Designing a nanobody against a bacterial DUF1993 protein

A histidine on a short loop between helices sits at the heart of this site on a bacterial DUF1993 domain-containing protein, with hydrophobic and acidic residues close by. All the structures and outcomes below, including any effect on binding, are predicted by computer and have not been measured in a laboratory.

The target sequence is: MKNQKIIELQNIFSSRLDTLSHLLDVAEGHFADHLEALLDLRIAPDMLPFSTQIAFVCNQPRNFALWCLGEASNNLDPNVTSLVEARSHISSTKKLLTTINVTDSKLLELKRIDLEEGLYLEISGLCYVNDFLMPNFYFHITTAYNILRMAGAPIGKRDFMIHLVPFVKHQSNT

The starting nanobody is: QVQLVESGGGLVQAEGSLRLSCLVSGDIPIIMGMGWYRQAPGKQREFVARIFSTGRLKYADSVRGRFTISKDNSKKTLYLQMGSLQPEDTAVYYCRLESSKVYWGQGTQVTVSS

Predicted starting complex, target first:
């Protein structure tokens, strides 16, 4: 049975979690004297703080892995109080991704997603990943990036695209 | 170029009240939070109160219920209303601004006599 699509998804999730880890390394260095202020910082009053953005990034690959393991969705505590805790969430989520052992047929299964007020979605596993998990994943990584940039962290698009850096080449003077 | 100037300190009797002010001037790209710290003679500087960018407040246990932090954005001023003052509140009070960098004021003396 083929599992190449599952492996590709594992690699994408893990790679972008490494991007988040890189952003946290820069944040810790730059905001060392006022990390608590950073953790509470938001783009807008009705948006989630930086600390919770990290938890919500991790929730997407976490719930993907749990679904592959036949387990119910289980979100992390949104009240993240330190970068140590944030890094622990990233590390445990990456480890959980390595335990996935299903074939690509998993993506044909139906996934029920419960919403507020008794509403729910029922969609294919492929749709669950492409239309629910992945958009949420990038939304929260980008929001975390933008909070850091707004606060004055020395980051740019290269830091967000850090997974491509090993492939960068210089043009020869030949 | 950012300056923080504290005022409102002085000598007050125990159980009295004071209101400290911190005027912020200069070009500040973002305010992530503001707060008050204090340092008694021979002791380390300690946290008193903070107001976060969202308006959320935090107080040291020793001042909770007696002190109130607030700000007036139109006047670019941070306040500390201090009530039920005790001799152990005697200290130099410093304003702190959390932006991309951390900035400190020069401090204002508060002396509470018994």
């Amino acid at each position: 049975m083929k599992n190449q699509k599952i492996i590709e998804l594992q690699n994408i999730f893990s790679s972008r979690l490494d991007t988040l880890s890189h952003l946290l390394d820069v944040a810790e260095g730059h905001f060392a004297d006022h990390l608590e202020a950073l953790l509470d910082l938001r783009i807008a009053p009705d948006m989630l703080p930086f600390s919770t953005q990290i938890a919500f990034v991790c929730n997407q690959p976490r719930n993907f892995a749990l679904w592959c393991l036949g387990e119910a969705s289980n979100n992390l505590d949104p009240n993240v109080t330190s970068l140590v805790e944030a890094r622990s969430h990233i590390s445990s989520t990456k480890k959980l991704l390595t335990t996935i052992n299903v074939t690509d047929s998993k993506l044909l299964e139906l996934k029920r997603i419960d919403l507020e007020e008794g509403l729910y979605l029922e969609i294919s596993g492929l749709c669950y990943v492409n239309d629910f998990l992945m958009p949420n994943f990038y939304f929260h990584i980008t929001t975390a990036y933008n909070i850091l940039r707004m606060a004055g962290a020395p980051i740019g698009k290269r830091d967000f695209m850090i997974h491509l850096v090993p492939f960068v080449k210089h043009q020869s003077n030949t | 170029q950012v300056q923080l100037v504290e005022s409102g300190g002085g000598l007050v009797q125990a159980e009295g009240s004071l209101r400290l002010s911190c005027l912020v001037s200069g070009d500040i790209p973002i305010i992530m939070g503001m707060g008050w710290y204090r340092q008694a003679p021979g002791k380390q500087r300690e946290f008193v109160a903070r107001i976060f960018s969202t308006g959320r407040l935090k107080y040291a246990d020793s001042v909770r219920g007696r002190f109130t932090i607030s700000k007036d954005n139109s006047k670019k001023t941070l306040y500390l209303q201090m009530g039920s003052l005790q001799p152990e509140d005697t200290a130099v009070y410093y304003c702190r601004l959390e932006s991309s960098k951390v900035y400190w004021g020069q401090g204002t003396q508060v002396t509470v006599s018994s």

All three of the nanobody's binding loops take part. In CDR1, Ile30 and Met32 cover a largely hydrophobic patch that includes target Leu41, Met150 and Ala151. CDR2 offers Arg50, Arg56 and Lys58 to the target's acidic Glu36 and Asp40, while CDR3 gathers around the loop histidine, His34.

The first candidate carries T54S in CDR2, where threonine hydrogen-bonds to target Asp40 and rests against Arg42. It ranks better and becomes the best design so far. Serine keeps the hydrogen bond and gives up the Arg42 contact, which suggests that the hydroxyl is the useful part and that threonine's methyl group fits awkwardly.

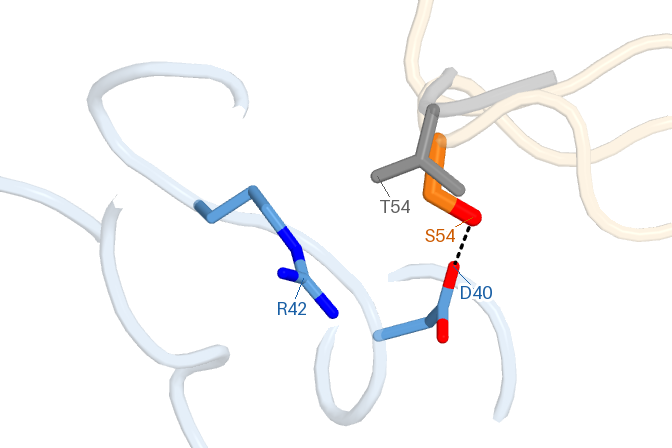
T54S beside target Asp40 and Arg42, with the old side chain in gray, the new one in orange and target residues in blue. Throughout, dashed lines are the polar contacts of just the one model drawn; a bond that most other predictions lack is treated as absent in the text.

Next, S54K exchanges that serine, with its bond to target Asp40, for a long, positive side chain. This candidate ranks far worse. The hydrogen bond is gone and lysine lies against target Arg42, so repulsion between like charges probably adds to the loss.

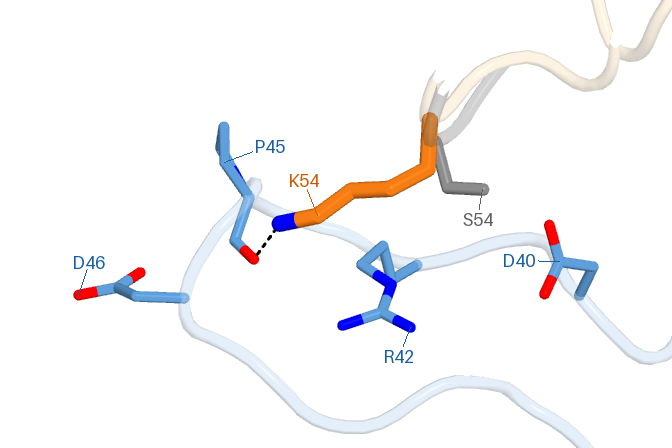
S54K with target Asp40, Arg42, Pro45 and Asp46.

In CDR3, S100L replaces a serine that, in the best design so far, only grazes target His30, Phe31, His34, Ala151 and Gly152. The result ranks far worse. Leucine settles against His30, Phe31 and Gly152, but binder Ile30 loses a contact it had with target Leu41. The added bulk may shift the nanobody out of position.

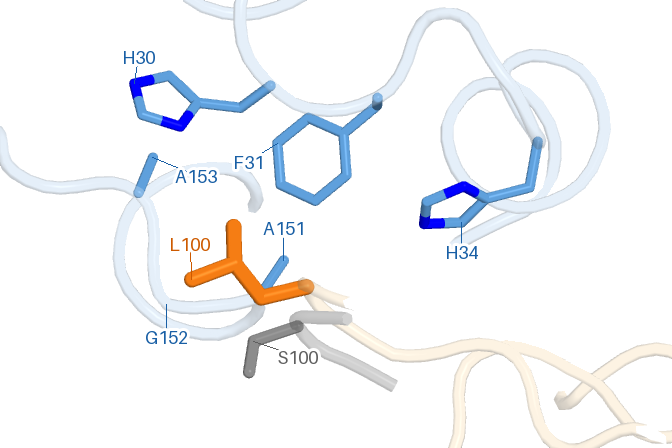
S100L among target His30, Phe31, His34, Ala151 and Gly152.

I30R puts a charge in CDR1, where isoleucine lies against target Leu41, Met150 and Ala151. It ranks worse. Arginine hydrogen-bonds to the backbone of target Arg42 and still touches Met150, but leaves the other two residues. The new bond apparently does not repay the lost hydrophobic packing.

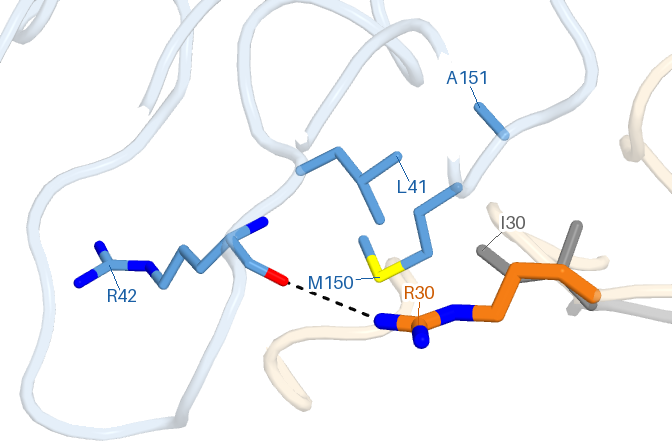
I30R with target Leu41, Arg42, Met150 and Ala151.

Binder Arg56 in CDR2 forms a salt bridge with target Asp40, and R56W substitutes a large aromatic side chain. The candidate ranks worse. Tryptophan finds no lasting partner on the target, so the missing charge pair is the likely cost.

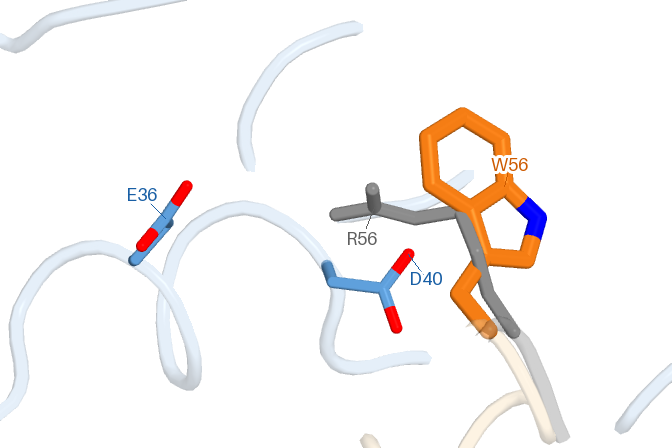
R56W with target Glu36 and Asp40.

R96P changes a CDR3 arginine that hydrogen-bonds to the backbone of target Asp33. This too ranks worse. Proline makes no stable contact, and binder Ile30 parts from target Leu41. Both the lost bond and proline's constraint on the backbone could contribute.

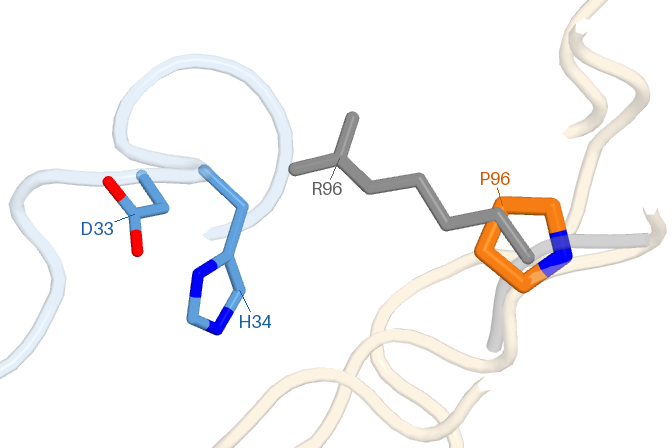
R96P with target Asp33 and His34.

S100T adds a methyl group to the CDR3 serine that lightly touches the target around His30 and Ala151. The ranking stays about the same, and serine is retained. Threonine hydrogen-bonds to the backbone of target Ala151 and meets Gly152. The position seems to accept a small addition, though not leucine's bulk.

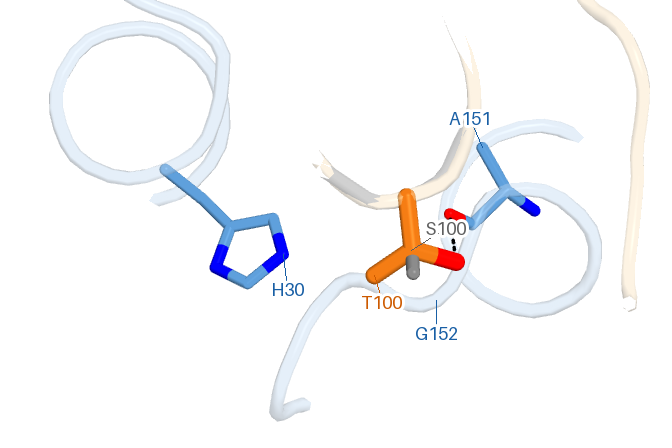
S100T beside target His30, Ala151 and Gly152.

The ring of Phe52 in CDR2 lies across target Glu36, Ala37 and Asp40, and F52Y gives it a hydroxyl. The edited design ranks worse. Tyrosine keeps those contacts and adds a hydrogen bond to Glu36, so the contacts alone do not explain the drop. Possibly the hydroxyl pays more for leaving water than it recovers.

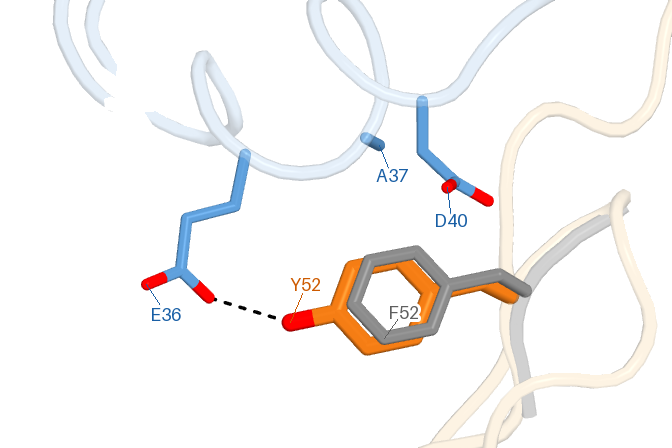
F52Y with target Glu36, Ala37 and Asp40.

M32I alters the CDR1 methionine nestled among target Phe31, His34, Ala37, Leu38, Leu41 and Ala151. It ranks about level with the best design so far and is not carried forward. Isoleucine misses Leu38, and binder Ile30 loses Leu41 and Ala151, while binder Ser100 gains hydrogen bonds to the target backbone at Ala151 and Gly152. These changes may roughly cancel.

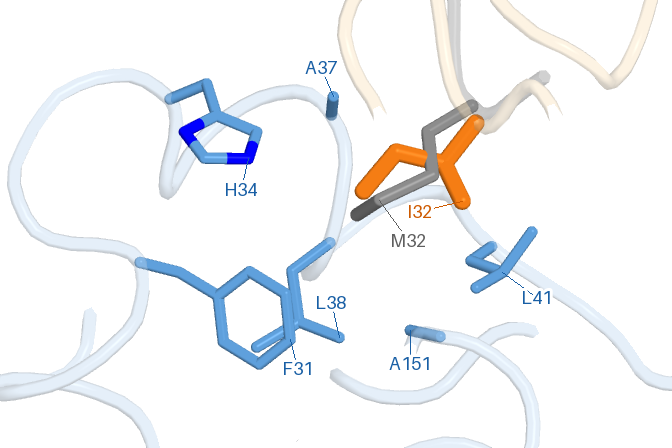
M32I among target Phe31, His34, Ala37, Leu38, Leu41 and Ala151.

Back in CDR2, S54N puts an amide in place of the hydroxyl that bonds to target Asp40. The candidate ranks worse. Asparagine also hydrogen-bonds to Asp40, so that bond is not the whole story. Taken with threonine and lysine, this suggests that small size matters here.

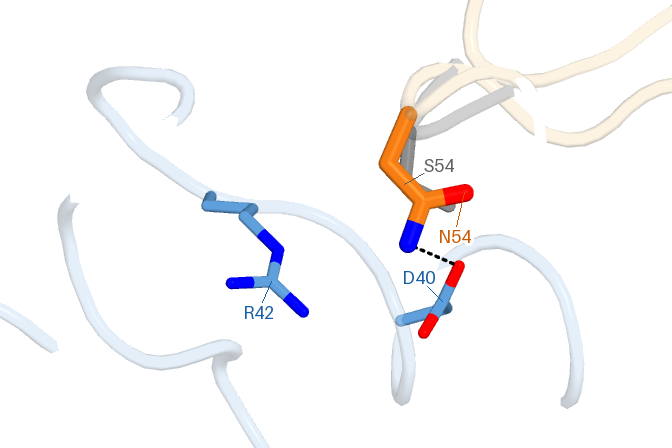
S54N beside target Asp40 and Arg42.

Ser99 in CDR3 uses its backbone to hydrogen-bond to target His34, and S99H gives it a ring as a side chain. This ranks far worse. The backbone bond survives, but binder Ile30 loses target Leu41 and Ala151. The effect may be indirect, through the shape of the loop.

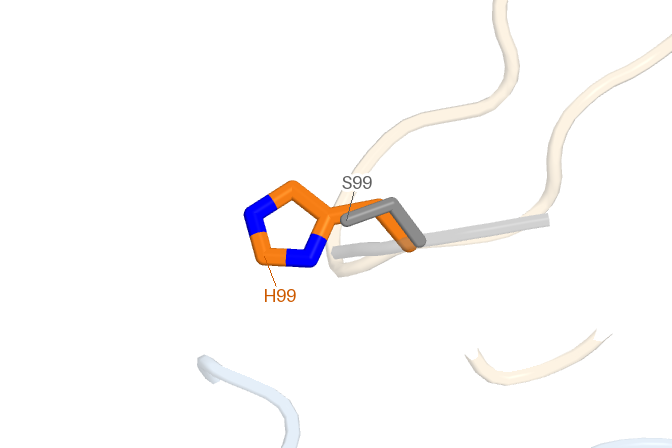
S99H, with no target residue near enough to be drawn.

G33A adds a methyl group to a CDR1 glycine that has no consistent contact with the target. The candidate ranks better, so the best design so far now carries both T54S and G33A. Alanine only brushes target Ala37. It may fill a small gap or steady the backbone next to binder Met32, since it is less flexible than glycine.

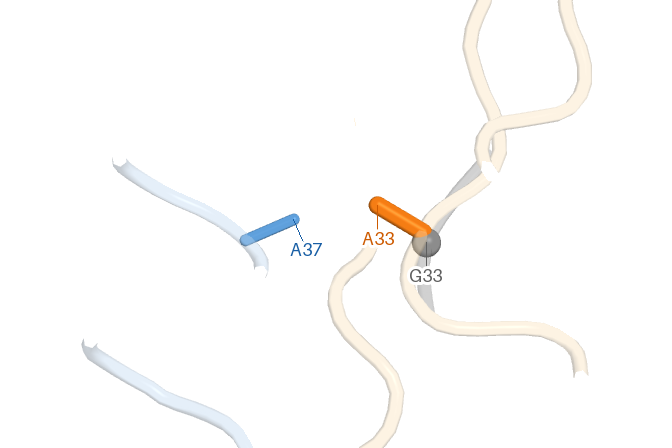
G33A beside target Ala37.

S53M lengthens a CDR2 serine that just reaches target Leu41. It ranks worse. Methionine makes fuller contact with Leu41, a chemically reasonable pairing that leaves the decline unexplained.

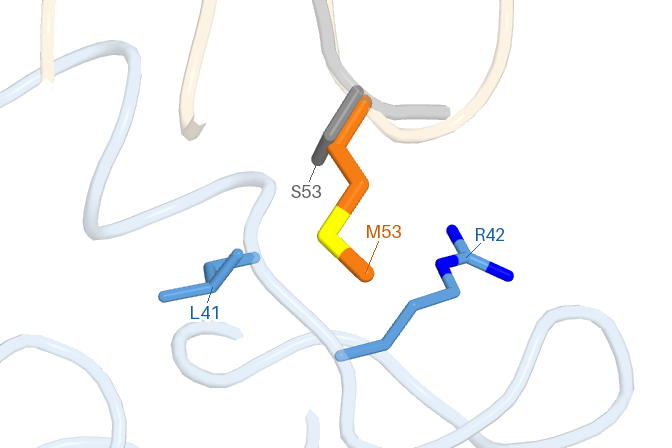
S53M with target Leu41 and Arg42.

A33K turns the new CDR1 alanine, in light contact with target Ala37, into lysine. The result ranks far worse, and the nanobody can no longer be placed reliably on the target. A space that suits a methyl group probably cannot hold a long, charged chain.

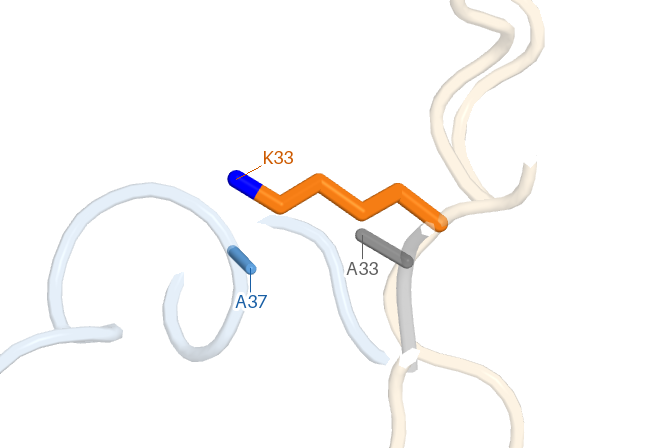
A33K with target Ala37.

M32L returns to the CDR1 methionine on the target's hydrophobic patch. The ranking is essentially unchanged, and methionine stays. Leucine keeps all its partners except His34, and binder Ile30 loses target Leu41. Meanwhile, binder Arg96 trades its bond to the backbone of target Asp33 for a salt bridge, and binder Ser100 gains contacts with target His34 and Gly152. As with isoleucine, the interface seems to adjust around a hydrophobic residue of similar size.

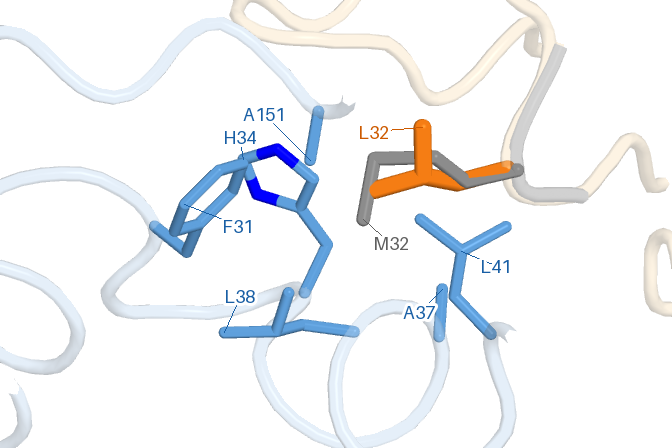
M32L among target Phe31, His34, Ala37, Leu38, Leu41 and Ala151.

S54D places an acid where the CDR2 serine hydrogen-bonds to target Asp40. This candidate ranks far worse. Two negative charges now sit close together, and binder Ile30, Met32 and Phe52 lose target Leu41, Ala151 and Asp40, respectively. Local repulsion appears to unsettle packing well beyond the edit.

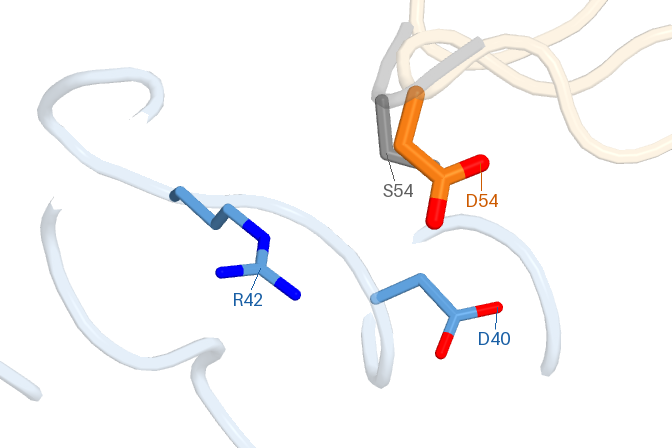
S54D beside target Asp40 and Arg42.

S99D brings the same acid to the CDR3 serine whose backbone bonds to target His34. It also ranks far worse. That bond persists, and the contacts offer no explanation. Since histidine fares similarly, the loop may need a small residue here to hold its shape.

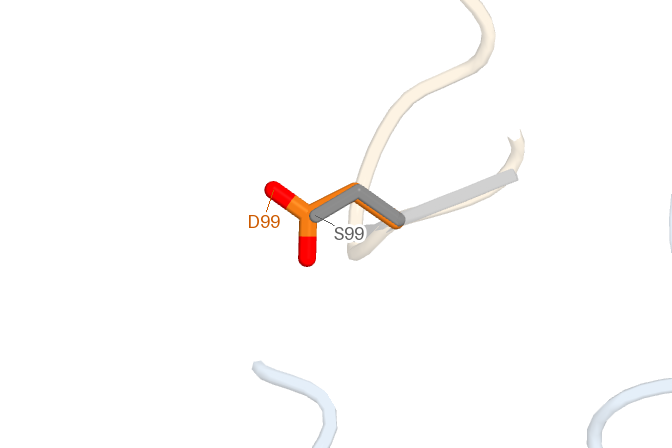
S99D, with no target residue close enough to show.

E98L replaces a CDR3 glutamate resting against target His34 with a hydrophobic residue. The design ranks far worse. Leucine still touches His34, but binder Ile30 loses target Ala151, and Met32 loses both Leu41 and Ala151. Glutamate may help arrange the loops so that CDR1 reaches its patch.

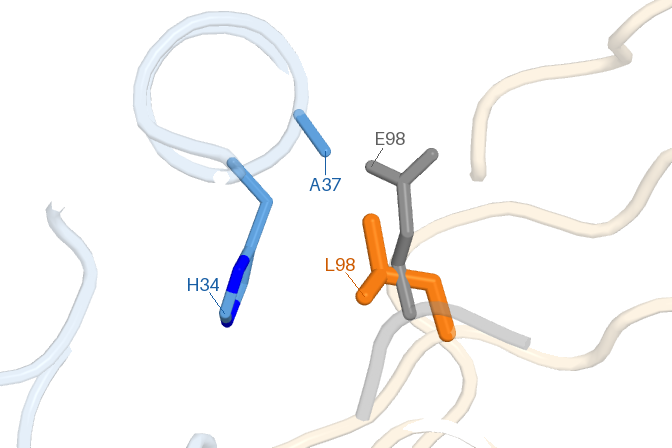
E98L with target His34 and Ala37.

The best design overall combines T54S and G33A. It ranks far better than the starting nanobody, and its interface is predicted with confidence.

Its sequence is: QVQLVESGGGLVQAEGSLRLSCLVSGDIPIIMAMGWYRQAPGKQREFVARIFSSGRLKYADSVRGRFTISKDNSKKTLYLQMGSLQPEDTAVYYCRLESSKVYWGQGTQVTVSS

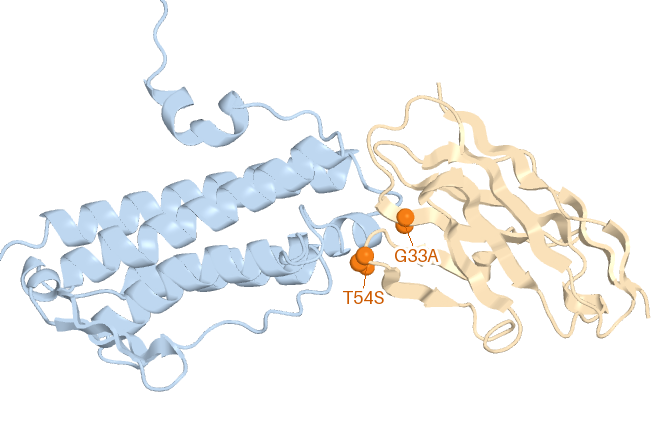
The final complex, with the target in pale blue, the binder in pale orange and the changed side chains, Ala33 and Ser54, as orange spheres.

Against this target, the predictions favor a hydrophobic CDR1. Binder Ile30 covers target Leu41, Met150 and Ala151, and position 32 takes methionine, leucine or isoleucine about equally well. At position 33, alanine is preferred to glycine and strongly preferred to lysine.

In CDR2, they favor positive charge facing target Glu36 and Asp40, supplied by Arg50, Arg56 and Lys58, although only Arg56 is tested by an edit. Phenylalanine is preferred to tyrosine at 52, and serine to methionine at 53. Position 54, near both target Asp40 and Arg42, does best with a small, neutral hydrogen-bond donor and poorly with either charge.

In CDR3, they favor keeping Arg96 on the backbone of target Asp33, Glu98 and Ser99 at His34 alongside the untested Val102, and serine or threonine at 100. The edits to avoid are those that put bulk or charge at the small positions 33, 54 and 99, put bulk at 100, or gain a local contact while drawing CDR1 off its hydrophobic patch.